Side-chain edits in a minibinder designed against transketolase

The target is transketolase from a Pseudomonadota bacterium, possibly a single domain of the enzyme.

Target sequence: MTGLRSIPNLNVFRPADAAETFECWDHAISFDGTPSIIAVSRQKVDPIRKEFTKENKCSAGAYEISRTKSEIDLTILATGSEVNLAIEVSQKLATENIYSKVISMPCHELFDIQKKEYKSKILNETKHKISIEASTTDYWKKYVGENGIAFGIDDFGKSAPYQKIYEHFGLTTINIVKKVKEMINK

Starting binder sequence: QVVIALLPDDDGRPVLVLDDPEADLIALIEAFEETRREIEEQFPDDPEQDEYVRPRIRRAIRILRRAIDELEEEDDDDDDDIDVGPFRVRRRR

A model of the two together, with the target as the first chain:
């Protein structure tokens, strides 16, 4: 019976910096038959890593960039250019004694196929989780859960300058910090 | 932003599908050169710390530069894929 044709998964990579761009490329070009799309910035972006190791961290689909304390209150997930915003939010929250880790997720398709133990290590360390991406929020909800917030753009205005779109949808450090404090203190 | 597609081909090698191949390949090389500079800044006198990444970056840049050179050898058969060994390059149009 030939009716069980599976559509190949598509790996969509949204690297956050130059190092992630190389790691996403290195994974994709090793090529196990899975098609890939890589969104590469033409503009130079600030590096997100303070360490560089031999391990291709992007191959796991998501990985921890930083944390502000060994025991934390919050997990922050972000992808692409929003990872730097997530780092800023994490640092600001620490000044108010809310400690967090930042997870870069360059490829959610690769993360979804990881072993349960790895996914739990990334997602289940904290009760509260948020995500930050300037895009629709539906697919983030399975990661942040009912006790979390997915920050994004669910109702496109389309024609405004990029900075005004971010401000309109609350994709700013000040607003995200405010919403996190409300979430945690309730 | 540059969108790079890596698609399967009939002979098991990936095809790199690009909208503007010369500009897109240049952007990719620049990202890889930036990564190399970041590694050199972090591990300036310890090449064992990057034995995995540095040779892979160097080889990737060499292959991408070869693809650019072949694109610049302009041929009337503009629809043909450019074969650089590990992959082919195709203009999406």
């Amino acid at each position: 019976m030939t009716g069980l044709r599976s559509i190949p998964n598509l790996n969509v990579f949204r690297p956050a910096d130059a190092a992630e761009t190389f790691e996403c490329w290195d994974h994709a070009i090793s090529f196990d038959g899975t098609p890939s799309i890589i969104a590469v910035s033409r503009q130079k972006v600030d590096p997100i890593r303070k360490e560089f190791t031999k391990e291709n961290k992007c191959s796991a689909g998501a990985y921890e960039i930083s944390r502000t304390k060994s025991e934390i209150d919050l997990t922050i997930l972000a992808t692409g250019s929003e990872v730097n915003l997530a780092i800023e939010v994490s640092q600001k929250l620490a000044t108010e004694n809310i400690y967090s880790k930042v997870i870069s997720m360059p490829c959610h398709e690769l993360f979804d196929i990881q072993k349960k133990e790895y996914k739990s290590k990334i997602l289940n360390e904290t009760k509260h989780k948020i995500s930050i991406e300037a895009s629709t929020t539906d697919y983030w909800k399975k990661y942040v859960g009912e006790n979390g917030i997915a920050f994004g753009i669910d109702d496109f205005g389309k024609s405004a300058p990029y900075q005004k779109i971010y401000e309109h949808f609350g994709l700013t450090t000040i607003n995200i910090v405010k919403k996190v404090k409300e979430m945690i203190n309730k | 932003q540059v969108v790079i597609a890596l698609l399967p081909d009939d002979d098991g090698r990936p095809v790199l599908v690009l909208d503007d191949p010369e500009a897109d390949l240049i952007a990719l090389i620049e990202a890889f050169e930036e990564t190399r500079r970041e590694i050199e800044e972090q591990f300036p006198d310890d090449p064992e710390q990057d034995e995995y990444v540095r040779p892979r970056i160097r080889r990737a840049i060499r292959i991408l530069r070869r693809a650019i050179d072949e694109l610049e050898e302009e041929d009337d058969d503009d629809d043909d894929d450019i074969d650089v060994g590990p992959f082919r390059v195709r203009r999406r149009r």

All structures and changes in binding described here are computational predictions, and none has been confirmed by measurement.

The first trial makes the edits P8R and D24N. In the starting binder, P8 on the first strand rests against target F31, and D24 on the first helix forms a salt bridge with target R42. On this prediction, the pair would make binding much weaker, so the starting design remains the incumbent. Neither new residue holds a steady target contact. Losing a nonpolar contact and a charge pair could both be costly, and their shares cannot be separated.

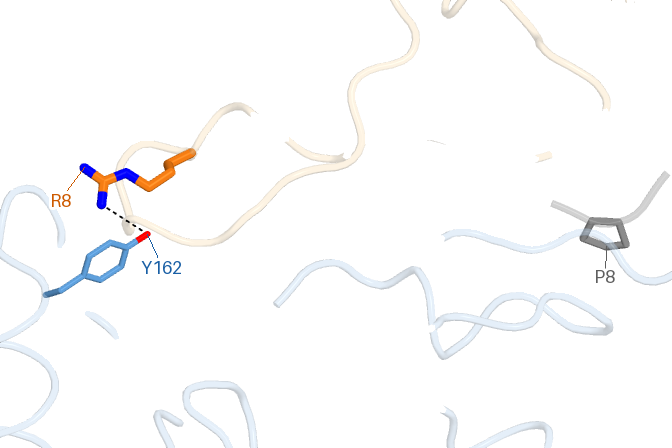
P8R near target Y162, with the old binder laid onto the new pose and the old side chain in gray, the new one in orange and target residues in blue. In every panel, a dashed line is a polar contact in that particular model; only those that persist from model to model count as bonds in the text.

The second trial combines A23L and E34S on the first helix, where A23 grazes target R42 and E34 lies against target A18. Against the incumbent, the variant is predicted to bind about equally well, and it is not kept. L23 remains peripheral and S34 only brushes A18, suggesting that the glutamate's contact contributes little.

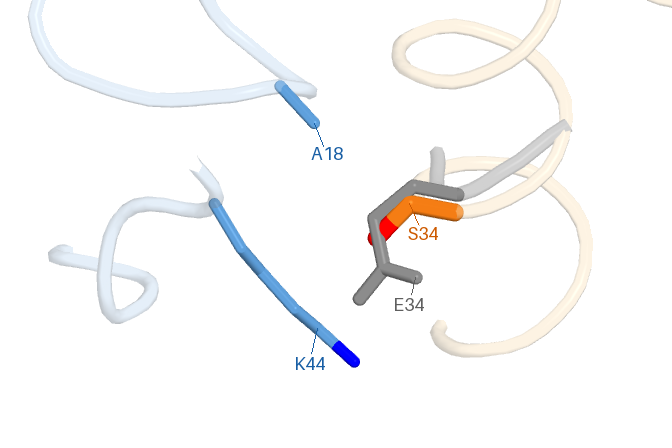
E34S with target A18 and K44.

The third trial pairs D24W, at the salt bridge to target R42, with A31L, whose alanine touches target T21. Engineered into the incumbent, these edits loosen predicted binding and are dropped. W24 finds no steady partner, L31 meets target V40, and the pose shifts, breaking the backbone hydrogen bond between binder I4 and target I38. The missing charge, the added bulk or both may be responsible.

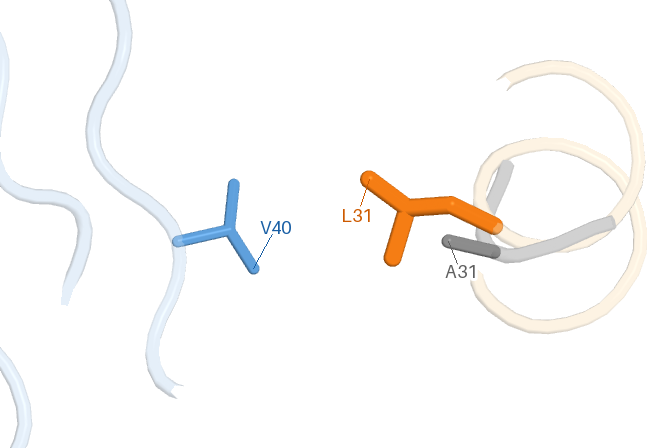
A31L with target V40, the old binder laid onto the new pose.

The fourth trial introduces F32Y and F43L. Binder F32, on the first helix, nestles against target T21, F22 and W25, while the loop residue F43 touches target F52. Predicted binding strength seems far lower than for the incumbent, which stays. The model cannot place this variant with confidence, so its contacts are unknown. A hydroxyl might fit poorly in the largely nonpolar site around position 32, but this is conjecture.

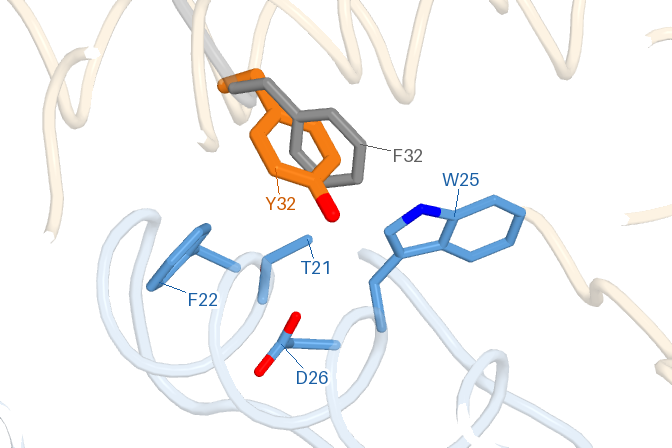
F32Y with target T21, F22, W25 and D26.

The fifth trial makes the single edit A60S on the second helix, where the alanine only just reaches target W25. On this prediction, A60S would make binding stronger, and the variant becomes the incumbent. The serine forms a hydrogen bond with W25. Tryptophan carries an NH donor on its otherwise nonpolar ring, and a small hydroxyl plausibly satisfies it without crowding the neighbours. Elsewhere, binder E38 gains contact with target F52 and binder F87 loses contact with target I29.

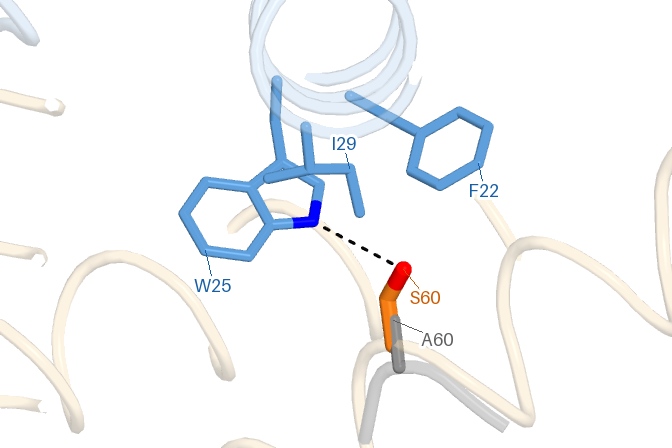
A60S with target F22, W25 and I29.

The sixth trial combines V2M and Q49E. Binder V2, on the first strand, makes a backbone hydrogen bond with target V40 and touches R42, while the loop residue Q49 lies against target F52 and hydrogen-bonds to its backbone. Against the incumbent, the pair is predicted to yield a better binder, and both edits are carried forward. M2 keeps valine's contacts and also settles against V40. E49 has no steady contact, but binder Q42 now touches target F52 and hydrogen-bonds to the backbone of K50 and F52. The gain could come from methionine's reach, from this rearrangement or from both.

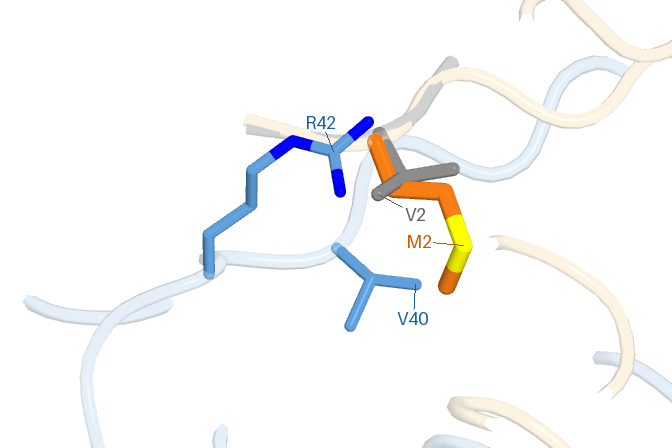
V2M with target V40 and R42.

The seventh trial pairs Q1G with F32L. The binder's terminal Q1 touches target A39 and makes a backbone hydrogen bond to R42, and F32 still sits against target T21, F22 and W25. Engineered into the incumbent, the edits greatly loosen predicted binding and are discarded. G1 merely skims target V40, S41 and R42, L32 retains only W25, and the pose shifts, with binder L16 leaving W25. Trimming separate parts of the interface together may leave the binder poorly anchored.

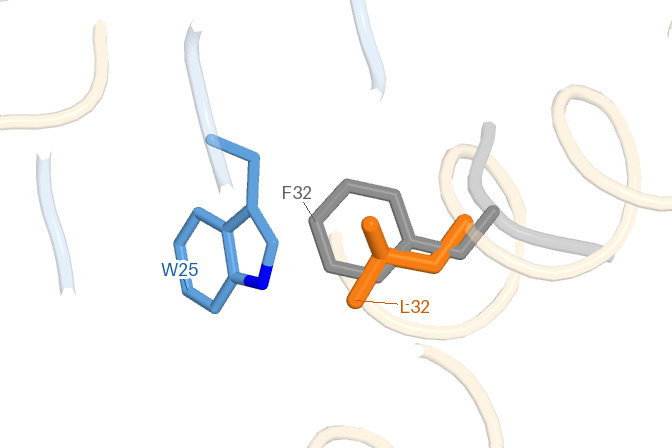
F32L with target W25, the old binder laid onto the new pose.

The eighth trial applies F32L alone, replacing the ring that spans target T21, F22 and W25. Predicted binding strength seems lower than for the incumbent, so phenylalanine stays. Leucine reaches F22 and W25 but loses T21, and binder Q42 loses its hydrogen bond to target K50. Hydrophobicity alone appears insufficient here, probably because a broad, flat ring fits the site better. The milder decline suggests that Q1G added to the loss in the seventh trial.

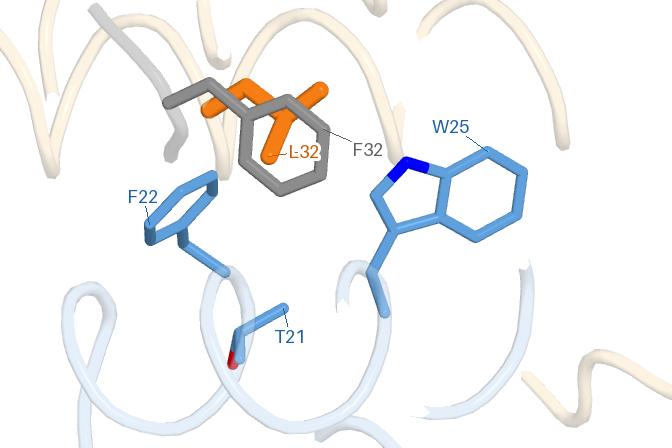
F32L with target T21, F22 and W25.

The ninth trial makes V3I on the first strand, where valine lightly touches target I37 and I38. On this prediction, V3I would make binding essentially no different, and it is not adopted. Isoleucine reaches target A39, while binder Q42 loses its hydrogen bond to target K50. Both residues are β-branched and suit a strand, which may explain why they are interchangeable.

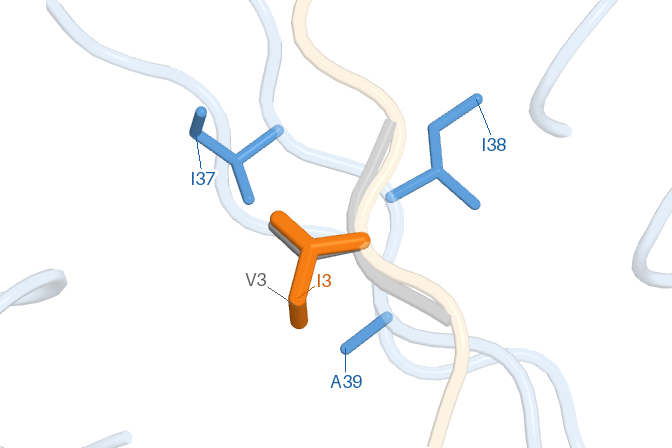
V3I with target I37, I38 and A39.

The tenth trial combines Q1G, at the terminal residue touching target A39 and R42, with D46Q, at a loop residue without a steady target contact. Against the incumbent, the pair is predicted to yield a poorer binder and is set aside. G1 again makes only glancing contacts, Q46 grazes target F52, and binder Q42 loses its hydrogen bonds to the target backbone. Glycine may let the strand's end fray, although D46Q could also contribute.

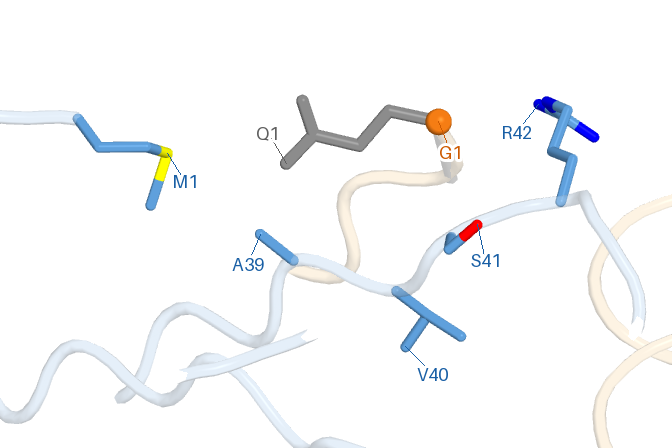
Q1G with target M1, A39, V40, S41 and R42.

The eleventh trial joins F32L, at the contact with target T21, F22 and W25, to Q42E. Binder Q42, on the first helix, hydrogen-bonds to the backbone of target K50 and F52 and lies against E51 and F52. Engineered into the incumbent, the edits loosen predicted binding and are not kept. L32 retains only F22, and E42, lacking glutamine's amide donor, retains only E51. Since F32L alone gives a similar decline, Q42E need not be the cause.

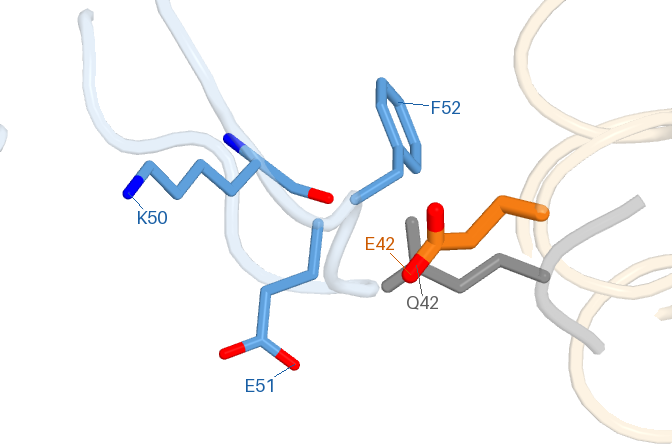
Q42E with target K50, E51 and F52.

The twelfth trial makes I4M, at a strand residue whose backbone hydrogen-bonds to target I38. Predicted binding strength seems level with the incumbent, which is retained. Methionine preserves the bond and adds side-chain contact with I38. The position probably contributes mainly through its backbone, which either residue supplies.

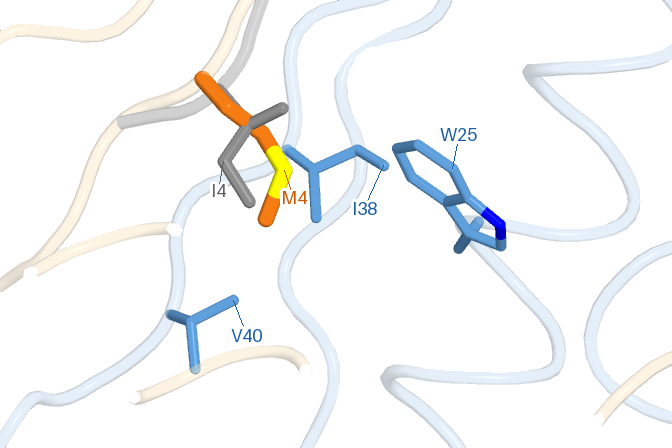
I4M with target W25, I38 and V40.

The thirteenth trial makes F43D, at the binder loop residue resting on target F52. On this prediction, F43D would leave binding much as it is, and the incumbent stands. Aspartate has no steady target contact, so the ring appears dispensable. This points to F32Y as the likelier source of the fourth trial's loss, though F43L itself is never tested alone.

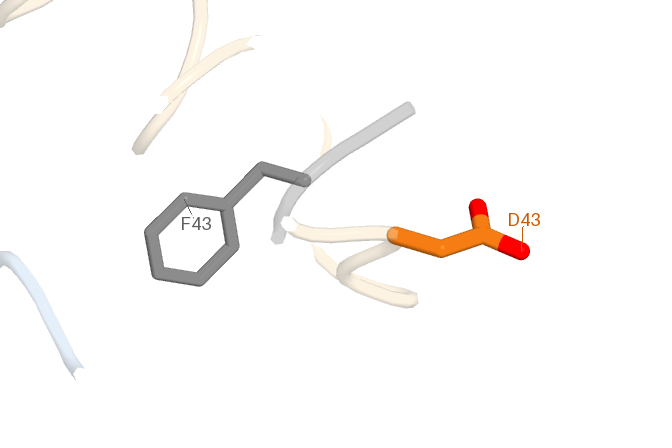
F43D, with the old binder laid onto the new pose and no target residue close enough to be drawn.

The fourteenth trial makes E38N on the first helix, where glutamate leans on target F52. Against the incumbent, E38N is predicted to yield an equivalent binder and is not taken up. The shorter asparagine has no steady contact, and binder Q42 also loosens its hold on target K50 and F52. These contacts seem to carry little weight.

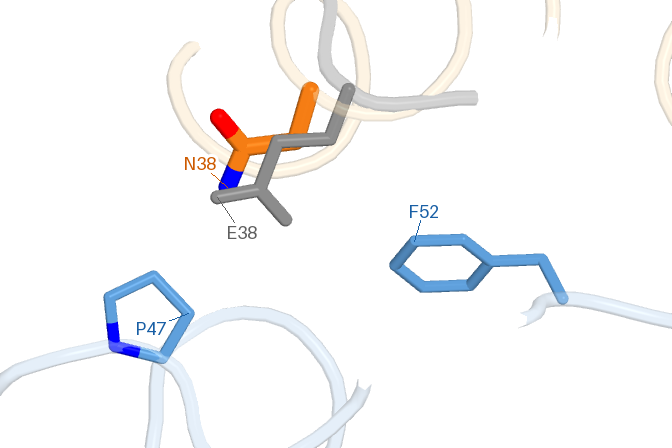
E38N with target P47 and F52.

The fifteenth trial pairs Q42E with Y52F. Binder Q42 engages the target loop from K50 to F52, and binder Y52, itself in a loop, grazes target K54. Engineered into the incumbent, the edits roughly preserve predicted binding and are not carried forward. E42 forfeits the hydrogen bonds, while the new phenylalanine lies against K54. Either the bonds matter little or Y52F compensates, so they are an uncertain explanation for the sixth trial's gain.

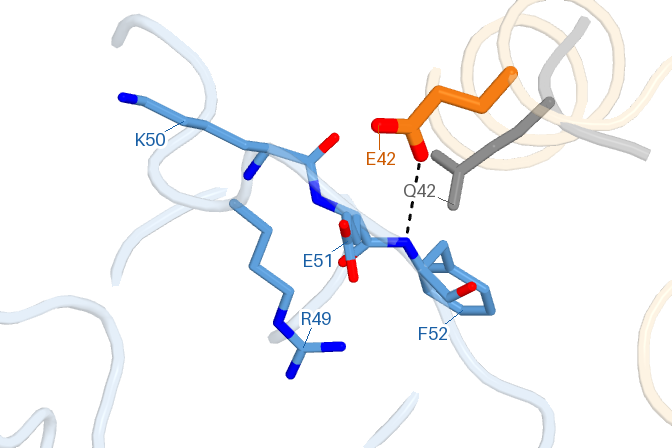
Q42E with target R49, K50, E51 and F52.

The seventeenth-century habit of naming acids for their sources survives in aspartate and glutamate, and the sixteenth trial replaces one of each through D24R and E34R. Binder D24 pairs with target R42, and E34 touches target A18. Predicted binding strength seems lower than for the incumbent, which stays. R24 places a positive charge beside R42, R34 skims target S41, R42 and Q43, and binder T35 loses its hydrogen bond to target A19. Repulsion is a likely cause, although neither edit is isolated.

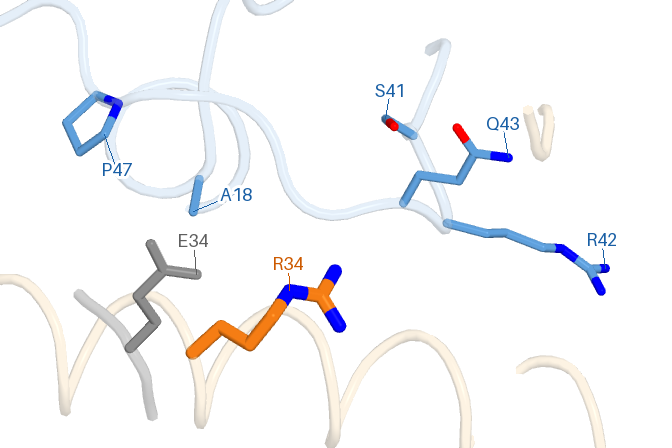
E34R with target A18, S41, R42, Q43 and P47.

The seventeenth trial combines R13W and F32I. Binder R13, on the second strand, lightly touches target F31, and F32 spans target T21, F22 and W25. On this prediction, the pair would make binding much weaker, and it is discarded. W13 remains marginal, while I32 touches only F22. Isoleucine probably fills the ring's space poorly, as leucine does, but a contribution from R13W cannot be excluded.

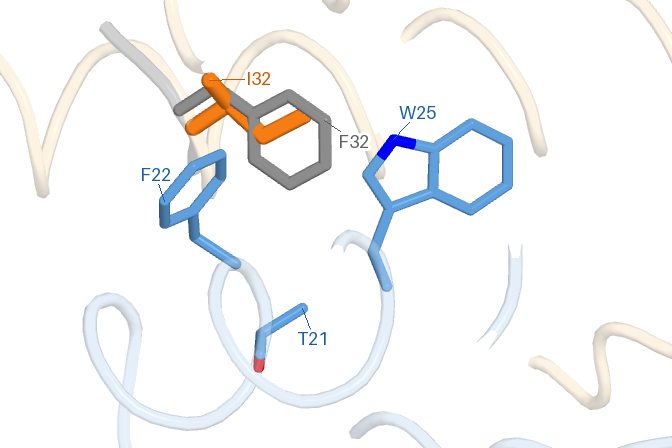
F32I with target T21, F22 and W25.

The best design overall is that of the sixth trial, carrying V2M, Q49E and A60S. It is predicted to bind far more strongly than the starting design, with a confidently modelled interface.

Final binder sequence: QMVIALLPDDDGRPVLVLDDPEADLIALIEAFEETRREIEEQFPDDPEEDEYVRPRIRRSIRILRRAIDELEEEDDDDDDDIDVGPFRVRRRR

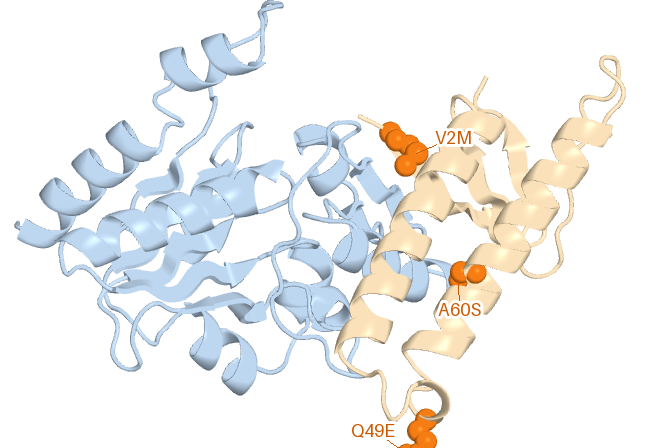
The whole final complex, with the target in pale blue, the binder in pale orange and the side chains that differ from the start as orange spheres.

The predictions favor a binder that pairs a strand with the target's backbone and covers the neighbouring helical face. Binder M2, I4 and L6 hydrogen-bond to target V40, I38 and S36, with some freedom among nonpolar side chains at positions 3 and 4. Binder F32 is the clearest requirement, since every variant lacking its phenylalanine is predicted to bind less well. Binder L16, L28, L64 and F87 supply further nonpolar cover for target W25, and the small hydroxyl of S60 gives that residue a polar partner. Methionine at position 2 and glutamate at 49 are favored as a pair.

On evidence from combined edits only, the predictions also favor keeping an acid at binder position 24 opposite target R42, proline at 8 against target F31, and glutamine rather than glycine at 1. Binder positions 38 and 43, facing target F52, appear tolerant, and added nonpolar contact at positions 3 and 4 brings no predicted gain. The changes to avoid are replacing the ring at position 32, placing positive charge beside target R42, and adding bulk at positions 24 and 31 together.